Interviewer: The target is a Rieske domain-containing protein from Bacteroidota.

Target sequence: MNRLLLIFLLLISFLGCKKDNNANIPYVPVNIYMQTTDPQFIELNAVNSWIYLTGGSRGIIVYKVSNDQFRAFDRHCTFQPENSCALVSVETNNISAIDDCCGSQFLITDGSVLRSPAVMPLKEYNTSFDGATLRIYN

Starting antibody Fv: VH: EVQLVQSGAEVKKPGSSVKVSCKASGGYFFIGKYSWVRQAPGQGLEWMGGIIPNDGTTNYAQKFQGRVTITADESTSTAYMELSSLRSEDTAVYYCARDLYGDGGLDSWGQGTLVTVSS VL: NFMLTQPHSVSESPGKTVTISCTRSSGDMGKFLVYWYQQRPGSAPTTVIYRRNKRSSGVPDRFSGSIDSSSNSASLTISGLKTEDEADYYCQSDEDNAYNFVFGGGTKLTVL

Structure prediction before any mutation:
């Protein structure tokens, strides 16, 4: 009992620390509900597809990991985030995003840094999906 | 391709109000930002304000604060701009424009609505 | 608050190159995104350059955007000018984290 609770608490702490590692990115309340069956989201139907959303600090990239899982990342670049142009845009390869001002690159699949000067991953939002409705929140 | 269709031209008297509509077709209304930009005859573009429909957040240019109200109706995919206490210098073409993905730029423009304010 | 200053007009002959400047009154232009819009007579504006130097879909590669931090300006360059390029051109940028837009005063391009 206590060992499983301790392991669970350690896992929660690790996930919380990773999400909080983007301390220089302003907190903005996010609670978005999307009906993924709505035709306006047709571009998000395929696994490994993505879309932009408004919301968060400087916009959100939503990535479809599998038929039942999505990930969502803030577009706010983690290098010199005070700069107004600290914004990532998905590249034509559909798997990385670049900050056109500083040249930092990130994977949209997990938010990790591909190319300096950024060293911190993109801020990630929580997601839950019931097969029709995707919720993106913090 | 999303299209923004605005309401028709209006003639107004000084002191009255005008409300211009902007209907988005082709989806994406909920996830975009919508701005209103006006252009007086022979003049440049002037940003008035905007709305994010998904949470109702509005921002207004200081010049128009207190006179402009921007709203959105998600059920009809329509943004509205209401300008009150009209003056002759408010005679302009009023454009709605969309920033679909929050890039800070306007990617689609409505056809414009001429509002003429004359006594 | 800041201003974006553009020349009121520029003119050039078909086939030549023109550059339209957009100077920011305060703040470092190198830290902001810049957009360029084309407005033909009687028409709504259209976007030609987004995020400093990216061409919108369908915009010919003879249109280009750039930033010069030393003069605190952005530029729209049009090479191989055609008569169809005759239009008003506006630059636009935003304030830090405010979702507010500022347009330049506009530049009338005449193609002789």
């Amino acid at each position: 009992m206590n060992r499983l609770l301790l392991i669970f608490l350690l896992l929660i702490s690790f996930l919380g620390c990773k999400k909080d590692n983007n301390a220089n990115i302003p907190y903005v309340p996010v609670n978005i509900y999307m009906q993924t069956t709505d035709p306006q989201f047709i571009e998000l139907n395929a696994v490994n597809s993505w879309i932009y959303l408004t919301g968060g600090s400087r916009g959100i990239i939503v990535y479809k990991v599998s038929n039942d899982q999505f990930r969502a990342f803030d577009r706010h670049c983690t290098f010199q985030p005070e700069n107004s142009c600290a914004l990532v845009s998905v590249e034509t390869n559909n798997i990385s995003a670049i900050d056109d001002c500083c040249g930092s690159q990130f994977l949209i699949t997990d938010g990790s840094v591909l190319r300096s000067p950024a060293v911190m991953p993109l801020k990630e939002y929580n997601t839950s999906f019931d097969g029709a409705t995707l919720r993106i929140y913090n | 391709e999303v299209q923004l269709v605005q309401s028709g031209a209006e003639v107004k008297k000084p002191g009255s109000s005008v409300k211009v509509s902007c209907k988005a077709s082709g989806g994406y209304f909920f996830i975009g930002k919508y701005s209103w930009v006006r252009q007086a005859p022979g003049q440049g573009l002037e940003w008035m304000g905007g709305i994010i429909p998904n949470d109702g957040t509005t921002n207004y240019a200081q010049k128009f604060q207190g006179r402009v109200t921007i709203t959105a109706d998600e059920s009809t995919s329509t943004a509205y701009m209401e300008l009150s206490s009209l003056r002759s210098e408010d005679t302009a073409v009023y454009y709605c424009a969309r920033d679909l993905y929050g890039d800070g730029g306007l990617d689609s423009w409505g056809q414009g609505t001429l509002v003429t304010v004359s006594s | 608050n800041f201003m974006l200053t553009q020349p009121h007009s520029v003119s050039e002959s078909p086939g030549k190159t023109v550059t339209i400047s957009c100077t920011r009154s305060s703040g470092d232009m190198g830290k902001f995104l810049v957009y360029w819009y084309q407005q033909r007579p009687g028409s709504a504006p259209t976007t030609v350059i987004y995020r400093r130097n990216k061409r919108s879909s369908g915009v010919p590669d003879r249109f280009s955007g750039s930033i010069d931090s030393s003069s605190n300006s952005a530029s729209l360059t049009i090479s191989g000018l055609k008569t169809e390029d005759e239009a008003d051109y506006y630059c636009q940028s935003d304030e830090d984290n405010a979702y507010n837009f500022v347009f330049g005063g506009g530049t009338k391009l005449t193609v002789l």

Designer: All structures and changes in binding here are predictions, not measurements.

Interviewer: Numbering each chain sequentially, with H: for heavy, L: for light and no prefix for the target, what do H:Y28T, H:Y101V and L:F32Y do?

Designer: The variant ranks worse than the start. H:T28 lies against Q40, which the tyrosine only grazed. H:V101 keeps the contact with Y52 and the backbone hydrogen bond to R75, and L:Y32 still rests on S84. Elsewhere, H:N54 loses a hydrogen bond to T54, which may contribute.

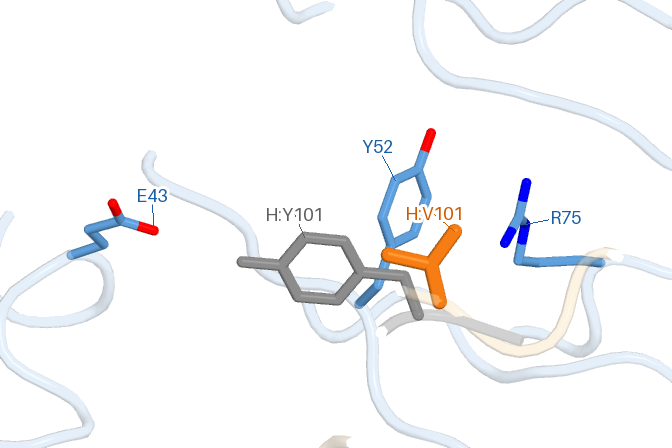
H:Y101V near E43, Y52 and R75, with the old side chain gray, the new one orange and target residues blue. Only one of the repeated predictions is pictured each time, with dashes for its possible hydrogen bonds; the text follows the consensus of the predictions, so the two can differ.

Interviewer: What about H:I31F, H:Y101V and H:G105N?

Designer: This ranks better and becomes the best design so far. In CDR-H1, H:I31 touched L53, whereas H:F31 reaches M34, F41 and L53, and its backbone hydrogen-bonds to T54. The larger ring probably fills this hydrophobic patch more fully, though its effect isn't isolated. H:V101 keeps Y52 but loses its bond to R75, and position H:105 makes no lasting contact either way. The salt bridge from L:R51 to D100 also disappears.

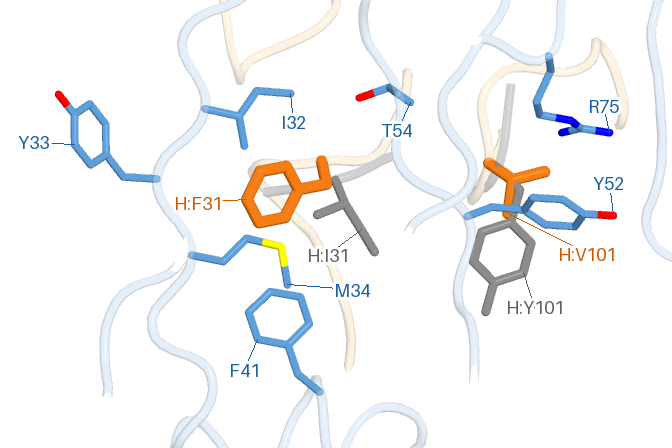
H:I31F and H:Y101V with target residues I32, Y33, M34, F41, Y52, T54 and R75.

Interviewer: With those three carried forward, how do H:Y28T and H:N54V fare?

Designer: The predicted effect is negative. H:Y28 lay against Q40 and F41, while the smaller threonine only brushes Q40. H:V54 meets I32 more closely than the asparagine did, and L:R51 regains its salt bridge to D100. Losing the aromatic contact or the polar side chain at H:54 may outweigh those gains.

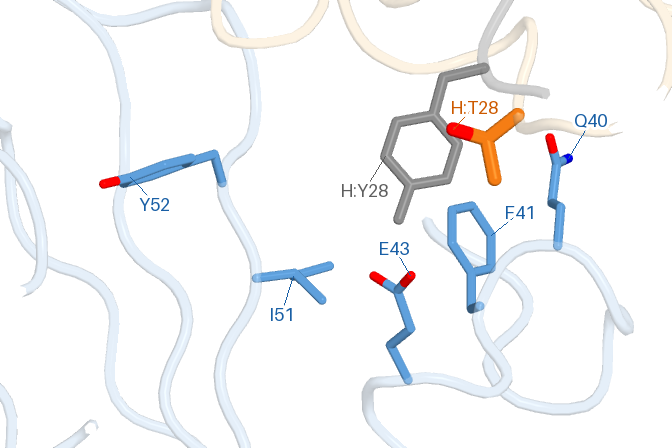
H:Y28T with target residues Q40, F41, E43, I51 and Y52.

Interviewer: And H:D55N with L:A98P?

Designer: The modelled interface improves, so both changes stay. L:P98 in CDR-L3 touches R58, where alanine had no steady partner, and L:Y99 recovers a hydrogen bond to the backbone of S57. Proline restricts the backbone and may steady this loop. H:D55N removes a negative charge at a position without a lasting target contact, so its share is unclear.

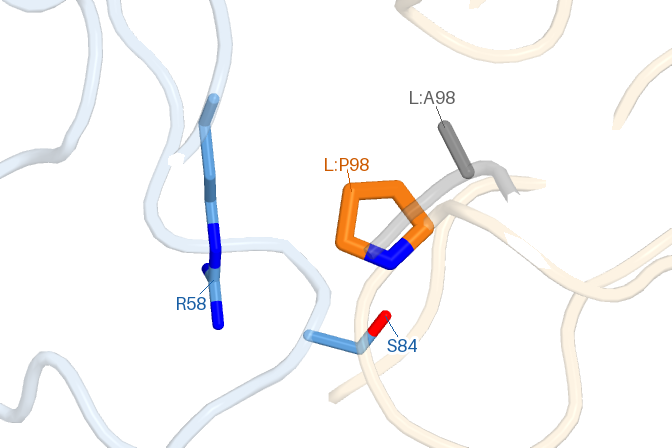
L:A98P with target residues R58 and S84.

Interviewer: What happens with H:F31L and L:R52Y?

Designer: That variant ranks lower than the best design so far. H:L31 keeps F41 but gives up L53 and the backbone hydrogen bonds to T54. Position L:52 only skims C85 and C101, as arginine or tyrosine. The visible losses are at H:31, suggesting that leucine, although hydrophobic, lacks the size or shape this patch favors.

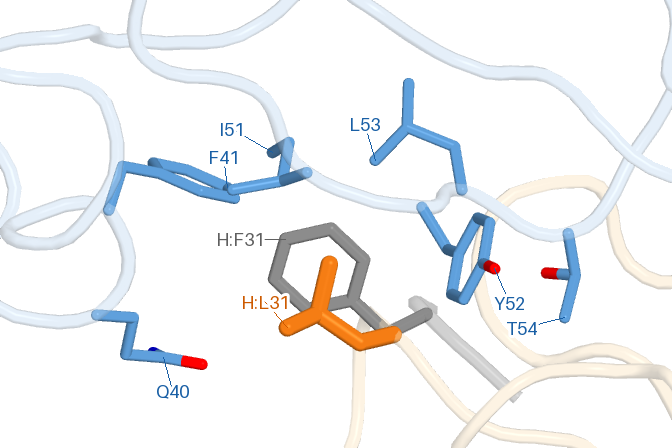
H:F31L with target residues Q40, F41, I51, Y52, L53 and T54.

Interviewer: How about H:Y28T, L:K31N and L:E95D?

Designer: It ranks far worse. H:T28 hydrogen-bonds to Q40, where tyrosine rested against it. L:N31 adds a hydrogen bond to N83 and keeps the backbone bond to C85, but loses the one to S84, which L:D95 now grazes. Elsewhere, H:F31 loses its bonds to T54 and L:P98 leaves R58. The new hydrogen bonds seem a poor trade for backbone pairing on both chains.

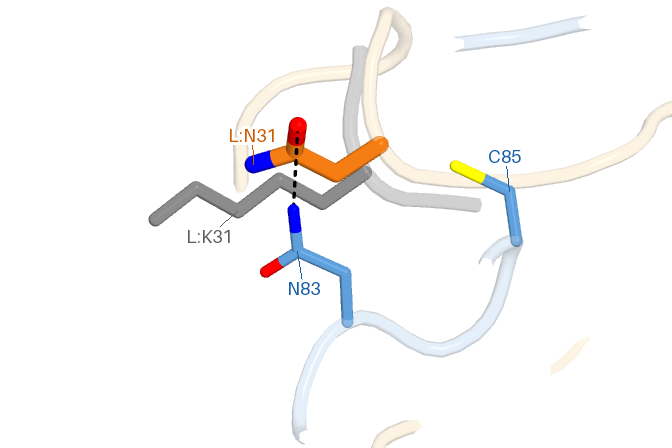
L:K31N with target residues N83 and C85.

Interviewer: What comes of H:G27D, H:G32V and H:D103Q?

Designer: The predicted effect is strongly negative. No reliable bound arrangement emerges, so I can only describe what was there before. The backbone of H:G27 bonded to Q40, H:G32 brushed T54, and H:D103 touched L87 and formed a salt bridge with R75. Neutral glutamine cannot supply that charge pair, and replacing the glycines with these side chains might strain or crowd CDR-H1.

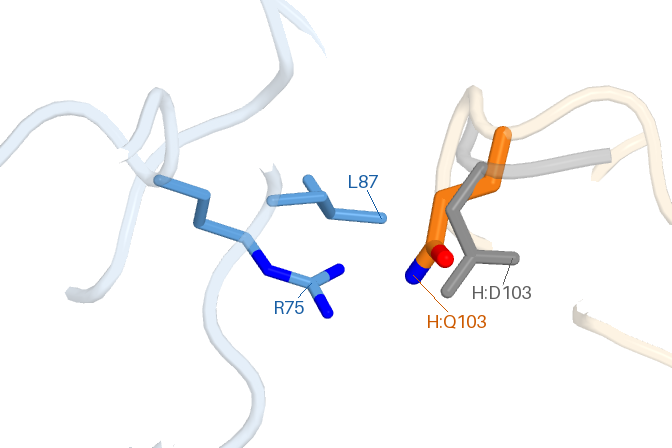
H:D103Q with target residues R75 and L87.

Interviewer: And H:Y28T combined with L:F32Y and L:E95D?

Designer: The modelled interface deteriorates sharply. H:T28 keeps the contact with Q40, L:Y32 sits more loosely on S84 than phenylalanine did, and L:D95 just reaches S84. Other light-chain residues gain contacts with S84 and L87, but H:D103 loses both R75 and L87, and L:P98 loses R58. The broken salt bridge, away from the changed positions, is a plausible cost.

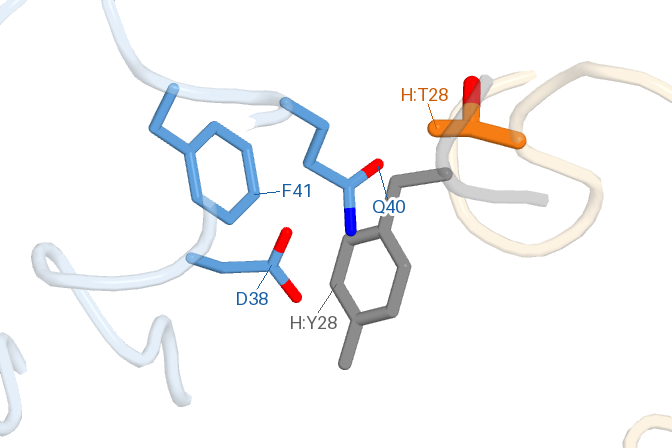
H:Y28T with target residues D38, Q40 and F41.

Interviewer: What does H:Y34I do alongside L:F32Y?

Designer: The pair ranks much lower. L:Y32 preserves the contact with S84, and neither residue at H:34 steadily touches the target. Yet H:F31 and H:N54 each lose a hydrogen bond to T54, and L:P98 leaves R58. H:Y34 may support the heavy-chain loops from behind, although this pair cannot establish that.

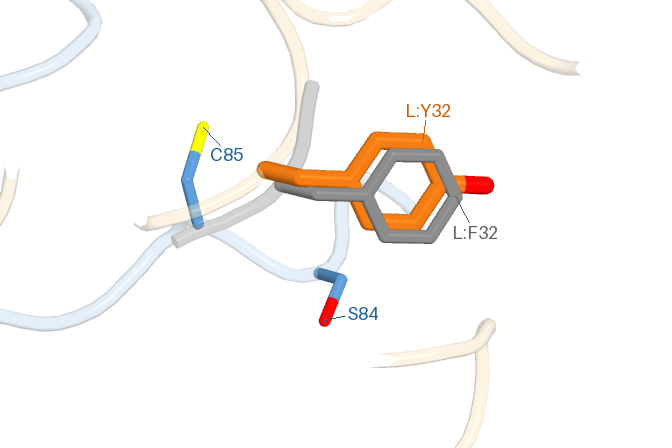
L:F32Y with target residues S84 and C85.

Interviewer: How do H:I52V, L:F32R and L:L33I compare?

Designer: They rank far worse than the best design so far. L:R32 only skims S84 and C85, where phenylalanine rested on S84. L:I33 keeps C85 and adds S84, and L:K31 gains a backbone hydrogen bond to S84. Position H:52 stays marginal at T54, while H:D103 loses L87. A flexible, charged arginine may replace the flat ring poorly, but the contacts don't fully explain so large a drop.

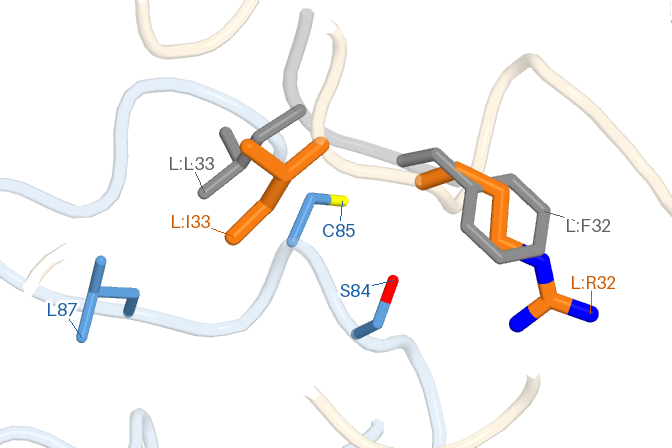
L:L33I and L:F32R with target residues S84, C85 and L87.

Interviewer: What about L:G30S with L:F32Y?

Designer: The ranking is essentially unchanged, and neither change is kept. L:S30 grazes C85 and C101 as glycine did, and L:Y32 stays against S84. H:F31 picks up M34 while L:P98 loses R58. Tyrosine appears tolerable at L:32, so the earlier drops involving it may owe more to the accompanying changes.

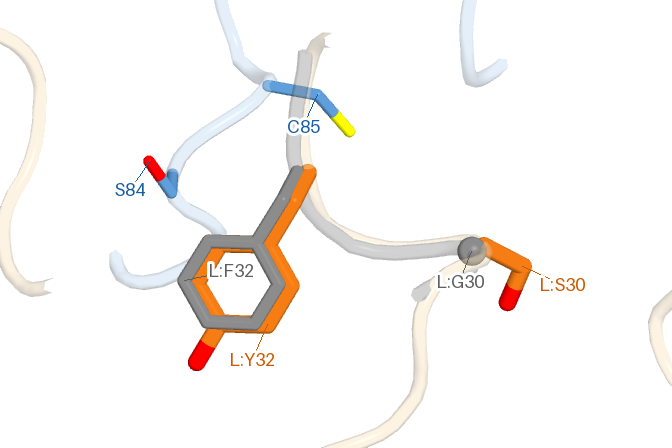
L:F32Y and L:G30S with target residues S84 and C85.

Interviewer: And H:G32L with H:K33T?

Designer: The modelled interface deteriorates greatly. Both positions still touch T54 only lightly, but the antibody shifts on the target. H:V101 regains its backbone bond to R75, while H:N54 loses its bond to the T54 backbone, L:D94 its bond to S84, and L:P98 its contact with R58. A bulky leucine in place of glycine may reshape CDR-H1, though the loss of lysine could also matter.

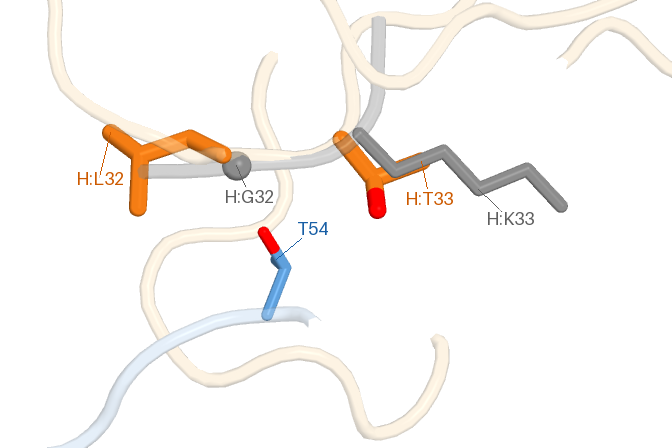
H:G32L and H:K33T with target residue T54.

Interviewer: What do H:G27S and H:G32S give?

Designer: This variant ranks higher and becomes the best design so far. H:S27 lies against Q40, replacing glycine's backbone hydrogen bond, and H:S32 still only brushes T54. H:Y28 stops resting on Q40, instead bonding to it through the backbone and touching F41. H:F31 gains M34, and L:P98 loses R58. Small serines may limit the loop's flexibility without crowding it, helping to seat H:F31.

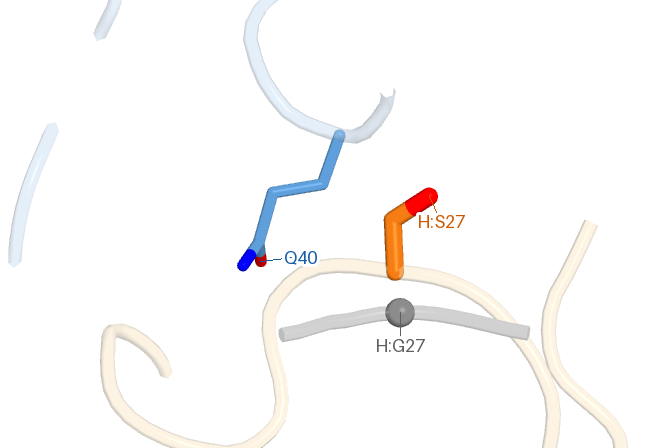
H:G27S with target residue Q40.

Interviewer: From there, how do H:Y28H and H:S32T fare?

Designer: They rank worse. H:H28 touches Q40 and hydrogen-bonds to its backbone, but lacks tyrosine's contact with F41. H:T32 grazes T54 as serine did, and H:V101 regains its backbone bond to R75. The smaller, more polar histidine may suit F41 less well, or threonine's branch may hinder the loop.

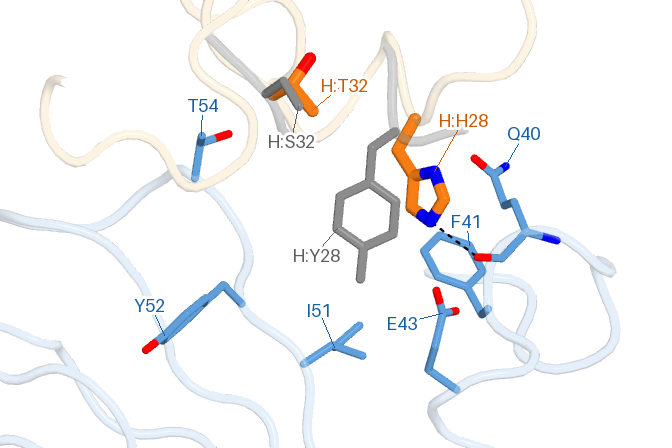
H:Y28H and H:S32T with target residues Q40, F41, E43, I51, Y52 and T54.

Interviewer: What about H:F31L, L:G30S and L:R51S?

Designer: The predicted effect is large and negative. H:L31 keeps F41 and the backbone bonds to T54, but loses I32, M34 and L53, again pointing to the value of the ring. L:S30 remains peripheral. L:R51S removes a positive charge close to R75, which might ease repulsion, but also removes the hydrogen bond to S89. H:Y28 settles back against Q40, and L:Y99 loses its bond to S57.

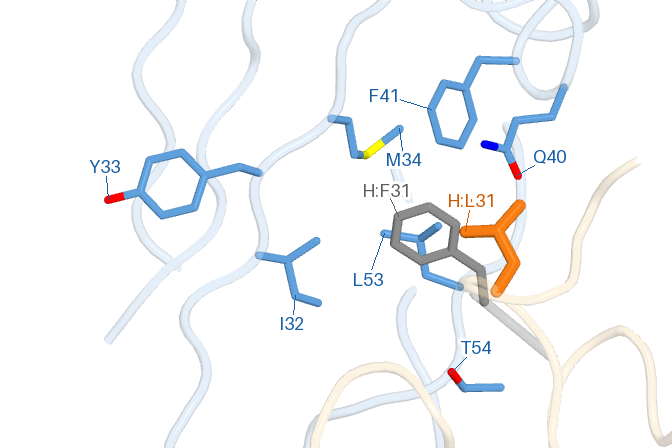
H:F31L with target residues I32, Y33, M34, Q40, F41, L53 and T54.

Interviewer: And H:D103S with L:D94A?

Designer: That ranks far lower, and its placement on the target is too uncertain to read new contacts. H:D103 paired with R75 and touched L87, while L:D94 hydrogen-bonded to S84. Serine has no charge and alanine's side chain cannot hydrogen-bond, so the variant probably loses polar anchors on both chains.

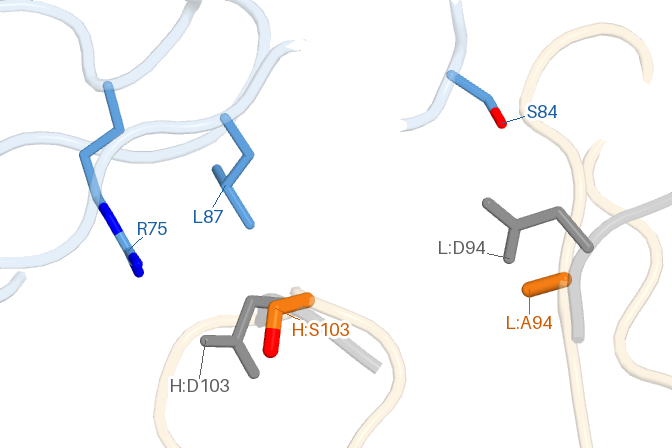
H:D103S and L:D94A with target residues R75, S84 and L87.

Interviewer: Which design is best overall?

Designer: The one carrying H:G27S, H:I31F, H:G32S, H:D55N, H:Y101V, H:G105N and L:A98P. It ranks far better than the start, and its interface is predicted with confidence.

Final sequence: VH: EVQLVQSGAEVKKPGSSVKVSCKASGSYFFFSKYSWVRQAPGQGLEWMGGIIPNNGTTNYAQKFQGRVTITADESTSTAYMELSSLRSEDTAVYYCARDLVGDGNLDSWGQGTLVTVSS VL: NFMLTQPHSVSESPGKTVTISCTRSSGDMGKFLVYWYQQRPGSAPTTVIYRRNKRSSGVPDRFSGSIDSSSNSASLTISGLKTEDEADYYCQSDEDNPYNFVFGGGTKLTVL

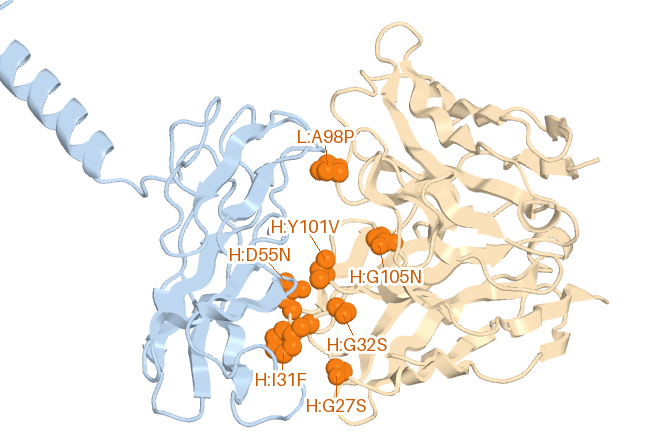
The whole final complex, with the target pale blue, the binder pale orange and side chains that differ from the start as orange spheres.

Interviewer: What does this target want from a binder?

Designer: Every variant combines changes, so individual preferences are inferences. On the heavy chain, the predictions favor phenylalanine at H:31, covering I32, M34, F41 and L53, with its backbone and the polar H:N54 bonding to T54. Around it they favor tyrosine at H:28 and H:34, and small serines at H:27 and H:32. They also favor a negative charge at H:103 facing R75, while valine suffices at H:101 against Y52.

On the light chain, they favor backbone pairing from L:K31 to S84 and C85, an aromatic ring at L:32, and the hydrophobic L:L33 against C85. Hydrogen bonds from L:R51 to S89, L:D94 to S84 and L:Y99 to S57 complete the modelled interface, along with a salt bridge from L:K54 to D100.

The predictions argue against leucine at H:31, threonine or histidine at H:28, and bulky or branched residues at H:32. They also disfavor neutralizing H:103, or gaining a local contact at the expense of the backbone bonds to T54 and S84.